# Shaping an antibody Fv against an SLT transglycosylase domain

The surface in question joins short strands to helical stretches, mixing nonpolar side chains with charged and polar ones. It belongs to a transglycosylase SLT domain-containing protein from Paracidovorax wautersii, and the sequence may cover just one domain.

Target: MVTQNALSADADQCIAAAAQYHRVNAEVLRSILNIESGFKPGTVSKNTDQSIDVGMGGTNSIHFPELAKFGITPQHLLAPCNSIFTTAWLLGRAVRRHGESWYGYAAFHSTTPYFNSRYQILIHNDLVRRGRKNGTLISVPPLKAP

Starting Fv: VH: DVQLQESGPSLVKPSQTLSLTCSVTGDSIEDERWSWIRKFPGNRLEYMGYVKDEDDILYNPSLKSRISITRDTSKNQYYLDLNSVTTEDTATYYCANYKGNYWGQGTLVTVSA VL: DIVLTQSPATLSVTPGNSVSLSCRASQSILILLHWYQQKSHESPRLLIKFADDLESGIPSRFSGSGSGTDFTLSINSVETEDFGMYFCQQTDNFPTTFGGGTKLEIK

Modelled complex:
């Protein structure tokens, strides 16, 4: 898949290692990284709710105090592998808390029903585009203005 | 609209525990991080810590053994306990959400013999 | 802890003129720098978050810029209600810390 471009061999190794270490589905992890940044390291994005996302995995600023308990700063998230491992850790926590299910995977992003369902569609569509899931693309519901 | 109001004693003796209450109206406290910040004489601000739930609490290391921040969702209140106070703890104490866009009015607490 | 150094300590300005306030971090904090205003006998009021994102309800004469270690709060055409203390805050590293403040006063 030529459109999956931009992912380096180093990032692939980090995805595999992080998925193994945190016991998460590597294809879901890869989808999240693509959805959040298109695999672009060093990304800093502002959200409509006036939070920010940092790094390849789009780690939201709501998590920064929790990451601080482990000595992880937003600066660390600019490095690809650090962001990938942090993303895997957050995904694993979401799955442990909410179940190994589409809801649980999308709980990485949100536990609010509307946004969770929307994120499930984003993961589904990414997997279908990458040939990792059979199906057709589903129309993505709009973000609601704050 | 969300409003925060601090309450508690204005005078505390050294070695006692300073206990403050923040009452929140206009929204539930359940899904957000709620902070205590203090301002010393001379305009120095210090972040003390926050509470959200049993698994998401963080305290300034400078206060680690003396501070406890707790909540009661049925009353929509959260609390500060600061043990073993000294005159160095004299400050105006504020409650605020972690994002910093809602603050209480502040309450001056003087620690004096 | 990350130290935020604000300068100048006091800034005197005639209403109608523009000013800039500086906040310098002891290490890079990306854009995790926020600005507060505090007038006498009031609580802090959030003005700007994430270096340049204006908080809802704050007048457009306030703006922020910078990333990394050097940050600026600008007030275009200062009004009389703008006099007071201004603090920067970082949320890159815990404990979150505040600068020492800049007093904006009438010239």
């Amino acid at each position: 898949m030529v459109t999956q471009n931009a992912l380096s061999a180093d990032a692939d190794q980090c995805i595999a290692a992080a998925a193994q270490y945190h016991r998460v589905n590597a294809e879901v992890l890869r989808s999240i990284l693509n959805i959040e940044s298109g695999f672009k390291p060093g990304t800093v994005s502002k959200n409509t709710d006036q939070s920010i996302d940092v790094g390849m995995g789009g780690t939201n600023s709501i998590h920064f105090p929790e990451l601080a308990k482990f000595g992880i700063t937003p600066q660390h998230l600019l490095a690809p592998c650090n962001s990938i491992f942090t993303t895997a850790w957050l995904l694993g926590r979401a799955v442990r808390r909410h179940g190994e299910s589409w809801y649980g995977y999308a709980a990485f992003h949100s536990t609010t029903p509307y946004f969770n369902s929307r994120y499930q569609i984003l993961i589904h569509n990414d997997l279908v585009r990458r040939g990792r899931k059979n199906g057709t693309l589903i129309s993505v519901p709009p973000l609601k203005a704050p | 609209d969300v409003q925060l109001q601090e309450s508690g004693p204005s005078l505390v003796k050294p070695s006692q525990t300073l206990s403050l209450t923040c009452s929140v109206t206009g929204d539930s406290i359940e899904d957000e991080r709620w902070s205590w910040i203090r301002k010393f004489p001379g305009n120095r601000l210090e972040y003390m810590g926050y509470v959200k739930d049993e698994d998401d609490i963080l305290y300034n290391p400078s206060l680690k053994s003396r501070i406890s921040i707790t909540r009661d969702t049925s009353k929509n209140q959260y609390y500060l306990d600061l043990n073993s106070v000294t005159t160095e703890d004299t400050a105006t104490y504020y409650c605020a959400n972690y994002k910093g866009n809602y603050w209480g009015q502040g309450t001056l607490v003087t620690v004096s013999a | 802890d990350i130290v935020l150094t604000q300068s100048p300590a006091t800034l005197s300005v005639t209403p109608g003129n523009s000013v800039s306030l500086s906040c310098r971090a002891s290490q890079s904090i990306l854009i995790l720098l926020h600005w507060y205003q505090q007038k006498s006998h009031e609580s802090p009021r959030l003005l700007i978050k994430f270096a340049d994102d204006l908080e809802s309800g704050i007048p457009s004469r306030f703006s922020g810029s910078g990333s990394g270690t050097d940050f600026t709060l600008s007030i275009n055409s200062v009004e009389t209600e703008d006099f007071g203390m201004y603090f920067c805050q970082q949320t890159d590293n815990f404990p979150t810390t505040f600068g020492g403040g800049t007093k904006l006063e009438i010239k």

All structures and outcomes here come from computer prediction, not from experiment. Binder residues are labelled VH or VL and numbered sequentially along each chain. Each mutant is made from, and compared with, the current lead. At first that is the starting Fv, which has no reliably modelled pose and so no contacts to assign.

## The VL loops and CDR-H3

What happens when VL Phe50 to Glu replaces a ring in CDR-L2 with an acid?

Result: The mutation is predicted to be damaging. The pose stays uncertain, so contacts cannot explain why.

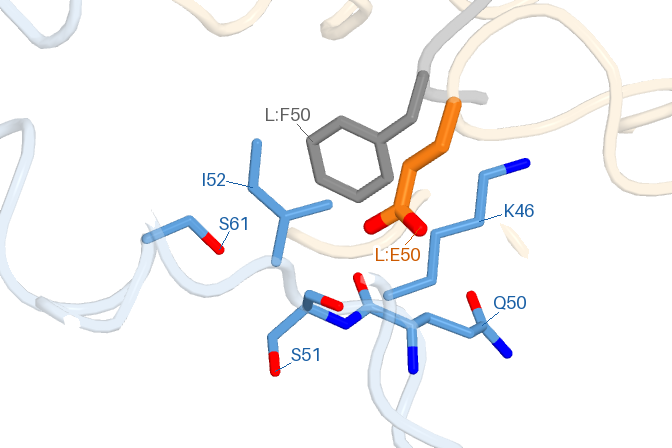
VL Phe50 to Glu with target Lys46, Gln50, Ser51, Ile52 and Ser61, showing the old side chain in gray, the new in orange and the target in blue. In every panel, a dashed line is a polar contact in that particular model; the text goes by what most predictions agree on, which may be fewer bonds.

What about adding negative charge and removing positive, through VL Ser28 to Glu in CDR-L1 and VL Lys49 to Ser in the framework?

Result: The pair is predicted to be tolerated, but no dependable pose emerges and the lead stays.

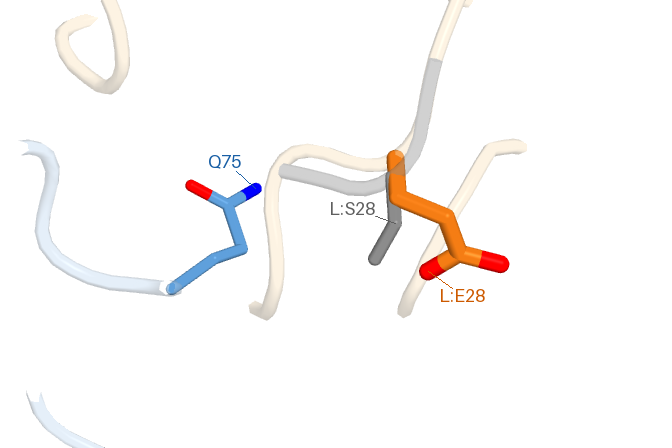
VL Ser28 to Glu with target Gln75.

How does VL Asp92 to Met, a flexible nonpolar replacement in CDR-L3, fare?

Result: The prediction is that it is damaging. With the pose unresolved, the cause is unknown.

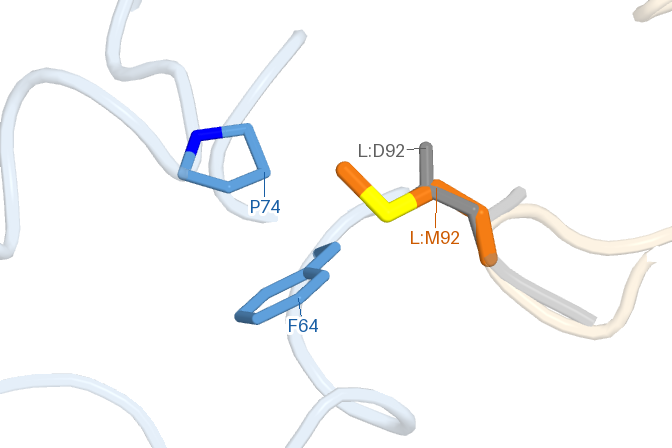
VL Asp92 to Met with target Phe64 and Pro74, the old binder overlaid on the new pose.

Does enlarging a CDR-H3 ring, with VH Tyr98 to Trp, make a difference?

Result: Trp is predicted to be tolerated. It rests against target Pro65, but brings no clear gain and is not kept.

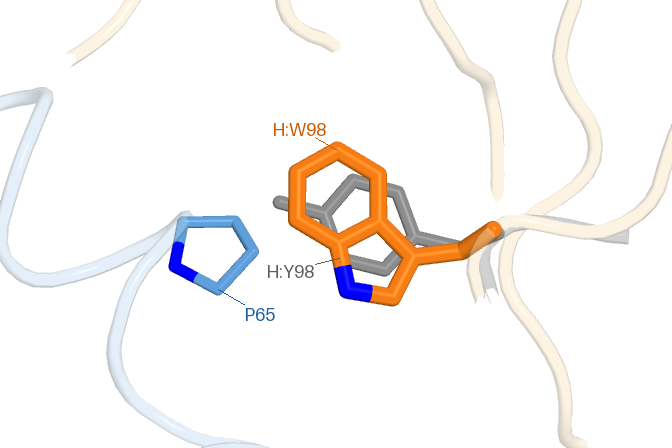
VH Tyr98 to Trp with target Pro65.

What follows when VL Leu30 to Gly removes a CDR-L1 side chain?

Result: This mutant is predicted to be damaging. Lost nonpolar surface or a looser loop could be responsible, though there is no trustworthy pose to check.

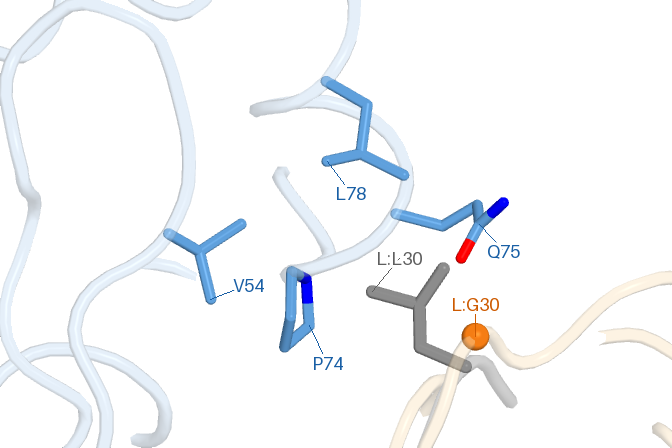
VL Leu30 to Gly with target Val54, Pro74, Gln75 and Leu78.

And if VL Asp92 to Met is combined with VL Asp53 to Thr in CDR-L2?

Result: Removing both acids is predicted to be damaging, again without a settled pose. Met alone also fared worse, so the role of Thr is unclear.

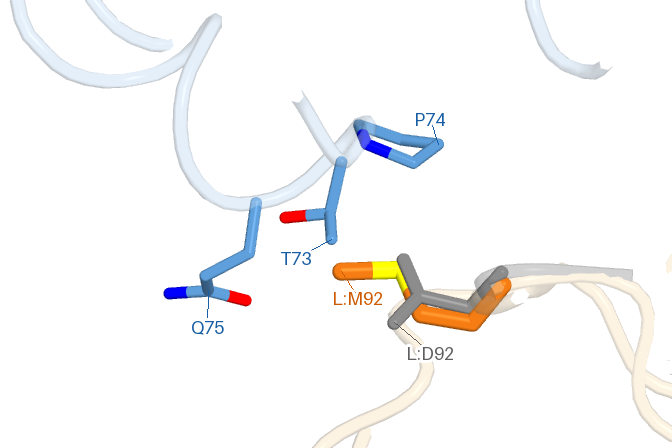
VL Asp92 to Met with target Thr73, Pro74 and Gln75.

## CDR-H1, CDR-L1 and the second loops

What does VH Arg33 to Tyr do, exchanging a long cation in CDR-H1 for an aromatic ring?

Result: It is predicted to be strongly advantageous, and the mutant becomes the current lead. The modelled pose is now credible, with VH Tyr33 against target Pro65. A flat ring probably suits proline's nonpolar face better than a charged group that is costly to bury.

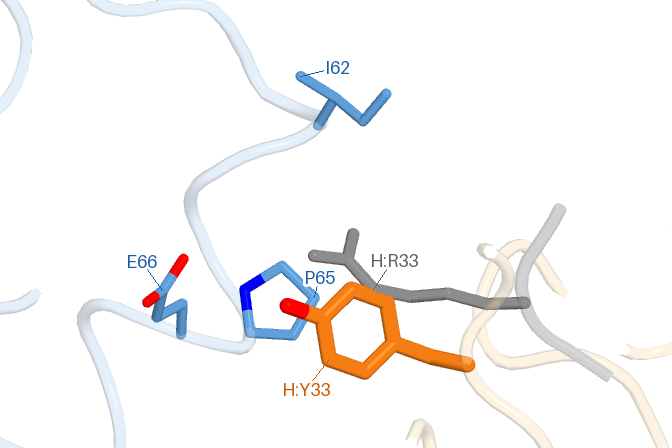
VH Arg33 to Tyr with target Ile62, Pro65 and Glu66.

In CDR-L1, VL Leu32 leans on target Phe64 and Pro74. How does the shorter branch of VL Leu32 to Val fare?

Result: The prediction has it tolerated. Val keeps target Pro74 but loses Phe64, suggesting that a smaller hydrophobic residue can suffice. The lead retains Leu.

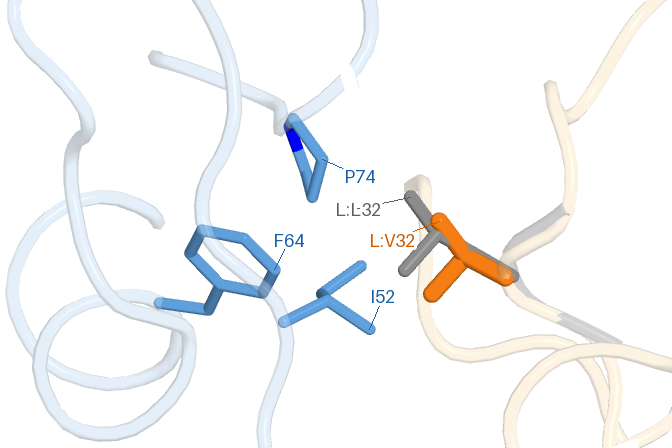
VL Leu32 to Val with target Ile52, Phe64 and Pro74.

In CDR-H2, VH Asp56 lies against target Lys69 and forms a salt bridge with it, but also sits near the like charge of target Glu66. In CDR-L2, VL Glu55 only grazes target Gln50. What comes of VH Asp56 to Asn together with VL Glu55 to Gln?

Result: The two amides are predicted to be advantageous and both enter the lead. VH Asn56 hydrogen-bonds to target Lys69 and VL Gln55 to target Gln50, while VL Lys49 loses its packing on that glutamine. Relieved repulsion and the new VL hydrogen bond may each help, but their shares cannot be separated.

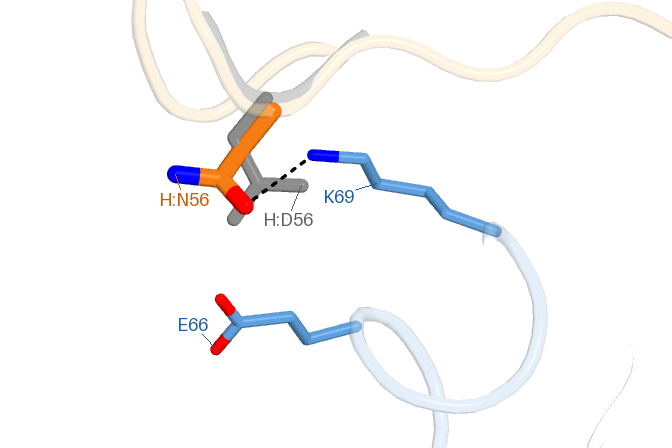
VH Asp56 to Asn with target Glu66 and Lys69.

## CDR-L2 and the target strands

VL Phe50 now covers target Ser51 and Ile52, and its backbone hydrogen-bonds to target Lys46. What is the effect of VL Phe50 to Thr?

Result: Thr is predicted to be severely damaging. The backbone bond and the contact with target Ile52 survive, but Ser51 is uncovered. VL Leu54 loses its backbone bond to target Gln50, although VL Ile31 gains contact with target Lys46. Since Glu also fared worse, the broad nonpolar ring seems to matter.

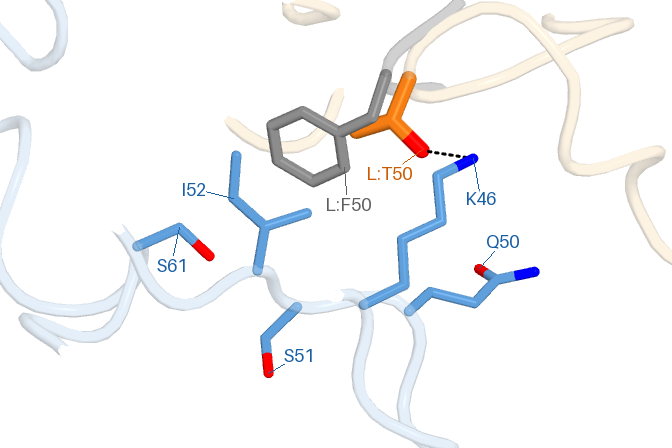
VL Phe50 to Thr with target Lys46, Gln50, Ser51, Ile52 and Ser61.

VL Asp52 forms a salt bridge with target Lys46. What if VL Asp52 to Tyr puts a ring there?

Result: A heavily damaging effect is predicted. Tyr finds no stable contact, VL Ile31 leaves target Ile52, and VL Phe50 loses its hold on target Lys46 and Ser51. The charge pair probably anchors the neighboring contacts too.

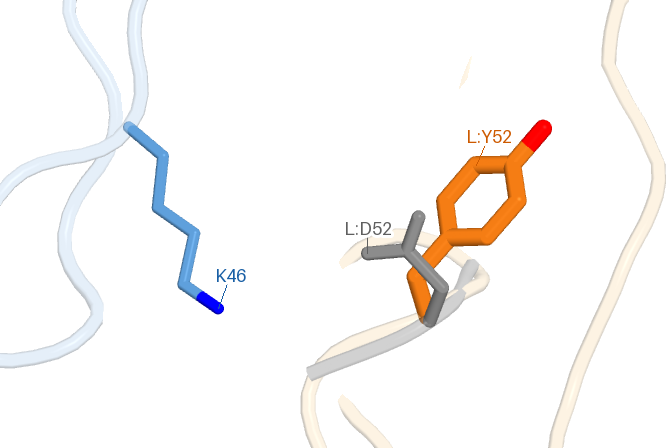
VL Asp52 to Tyr with target Lys46.

## Along the target helices

VH Asn56 hydrogen-bonds to target Lys69, and VL Leu32 meets target Phe64 and Pro74. How do VH Asn56 to Asp and VL Leu32 to Ala fare together?

Result: The combination is predicted to be strongly damaging. Asp restores both the salt bridge and the likely repulsion from target Glu66. Ala makes no steady contact, and VL Phe50 shifts from target Ser51 to Ser61. Ala may be too short where Val sufficed, but either mutation could contribute.

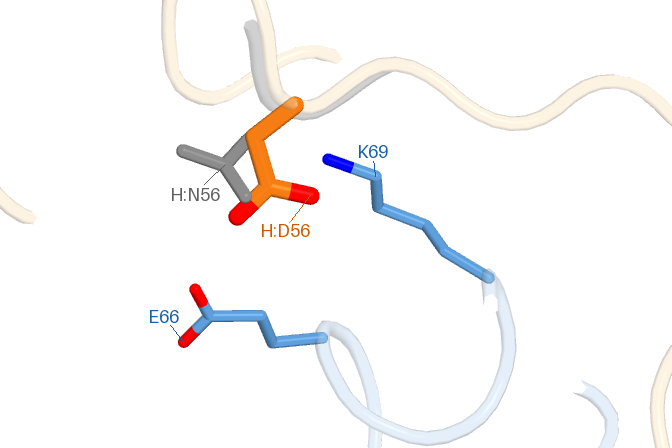
VH Asn56 to Asp with target Glu66 and Lys69.

VH Asp55, in CDR-H2, bonds to target Lys69 through its backbone. Does lengthening it, with VH Asp55 to Glu, matter?

Result: Glu is predicted to be tolerated, and the lead is unchanged. The bond persists, plausibly because it does not involve the side chain.

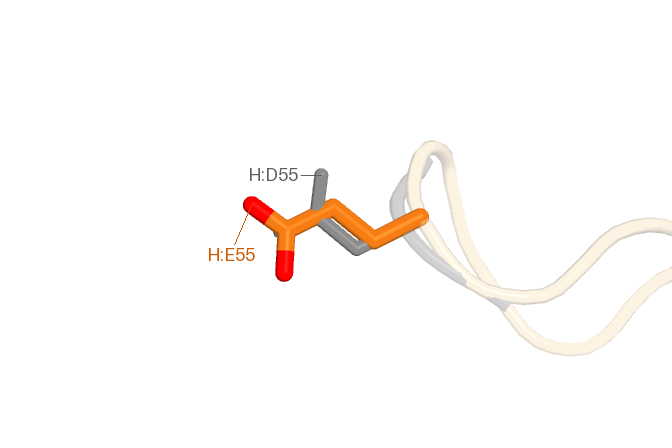
VH Asp55 to Glu, with no target residue near enough to draw.

VL Phe94, in CDR-L3, only brushes target Ala68. What does VL Phe94 to Met do?

Result: The swap is predicted to be damaging. Met makes the same faint contact, so the interface offers no explanation. The ring might help support the loop.

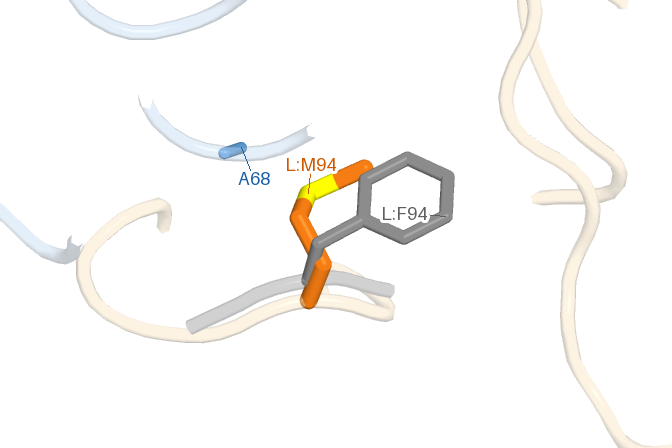
VL Phe94 to Met with target Ala68.

VL Leu30 rests on target Gln75 and Leu78, while the backbone of VL Leu54 bonds to target Gln50. What follows from VL Leu30 to Thr with VL Leu54 to Ala?

Result: Together they are predicted to be badly damaging. Ala preserves the backbone bond, but Thr reaches only target Gln75, and VL Ile31 slips off target Ile52. Reduced hydrophobic packing is a plausible cause, though neither mutation is isolated.

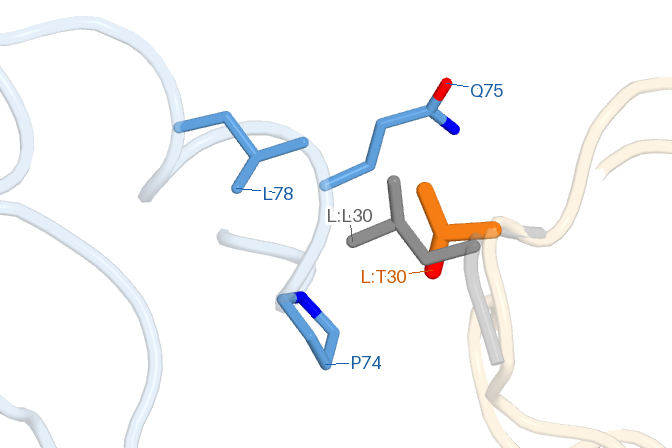
VL Leu30 to Thr with target Pro74, Gln75 and Leu78.

With VL Leu30 on target Gln75 and Leu78, and VL Asn93 of CDR-L3 against target Thr73, how do VL Leu30 to Ile and VL Asn93 to Gly fare?

Result: This pair is predicted to be advantageous and is carried forward. Ile keeps both contacts and adds target Pro74, while Gly scarcely reaches target Thr73. Ile's branching may fit the patch better, or Gly may relax its loop.

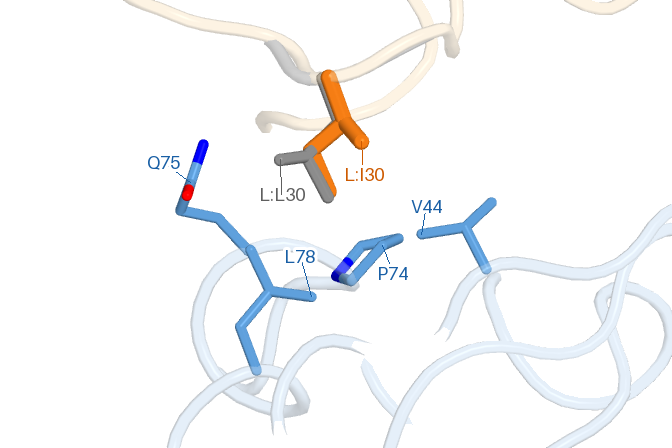
VL Leu30 to Ile with target Val44, Pro74, Gln75 and Leu78.

## The whole interface

The best design combines VH Arg33 to Tyr, VH Asp56 to Asn, VL Leu30 to Ile, VL Glu55 to Gln and VL Asn93 to Gly. It is predicted to be far better than the start, with a confidently modelled interface.

Final Fv: VH: DVQLQESGPSLVKPSQTLSLTCSVTGDSIEDEYWSWIRKFPGNRLEYMGYVKDEDNILYNPSLKSRISITRDTSKNQYYLDLNSVTTEDTATYYCANYKGNYWGQGTLVTVSA VL: DIVLTQSPATLSVTPGNSVSLSCRASQSIIILLHWYQQKSHESPRLLIKFADDLQSGIPSRFSGSGSGTDFTLSINSVETEDFGMYFCQQTDGFPTTFGGGTKLEIK

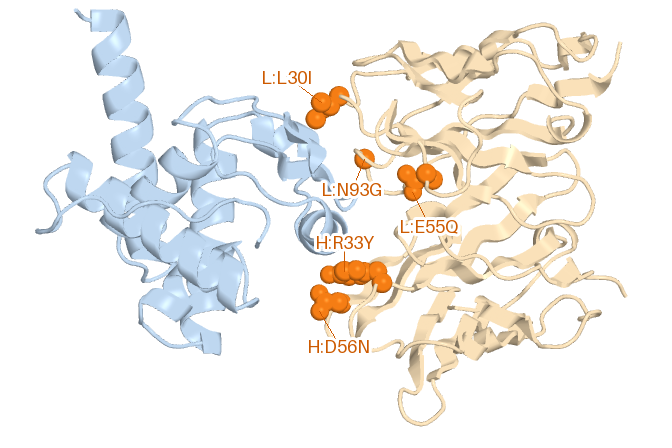
The final complex, with the target pale blue, the binder pale orange and side chains that differ from the start as orange spheres.

The predictions favor aromatic rings around target Pro65, supplied by VH Tyr33, Tyr50 and Tyr98. On the strands, they favor a ring at VL 50 over target Ser51 and Ile52, and an acid at VL 52 facing target Lys46. Branched hydrophobic residues at VL 30 to 32 suit the patch that includes target Ile52, Phe64, Pro74 and Leu78. Amides at VH 56 and VL 55, favored as a pair, bond to target Lys69 and Gln50.

The predictions also favor keeping VL Phe94 and VL Asp92, which in the final model bonds to the backbone of target Gln75. They argue against Arg at VH 33, small or polar replacements at VL 30 and 50, and losing the salt bridge to target Lys46. Less certainly, they discourage Ala at VL 32 and an acid beside target Glu66.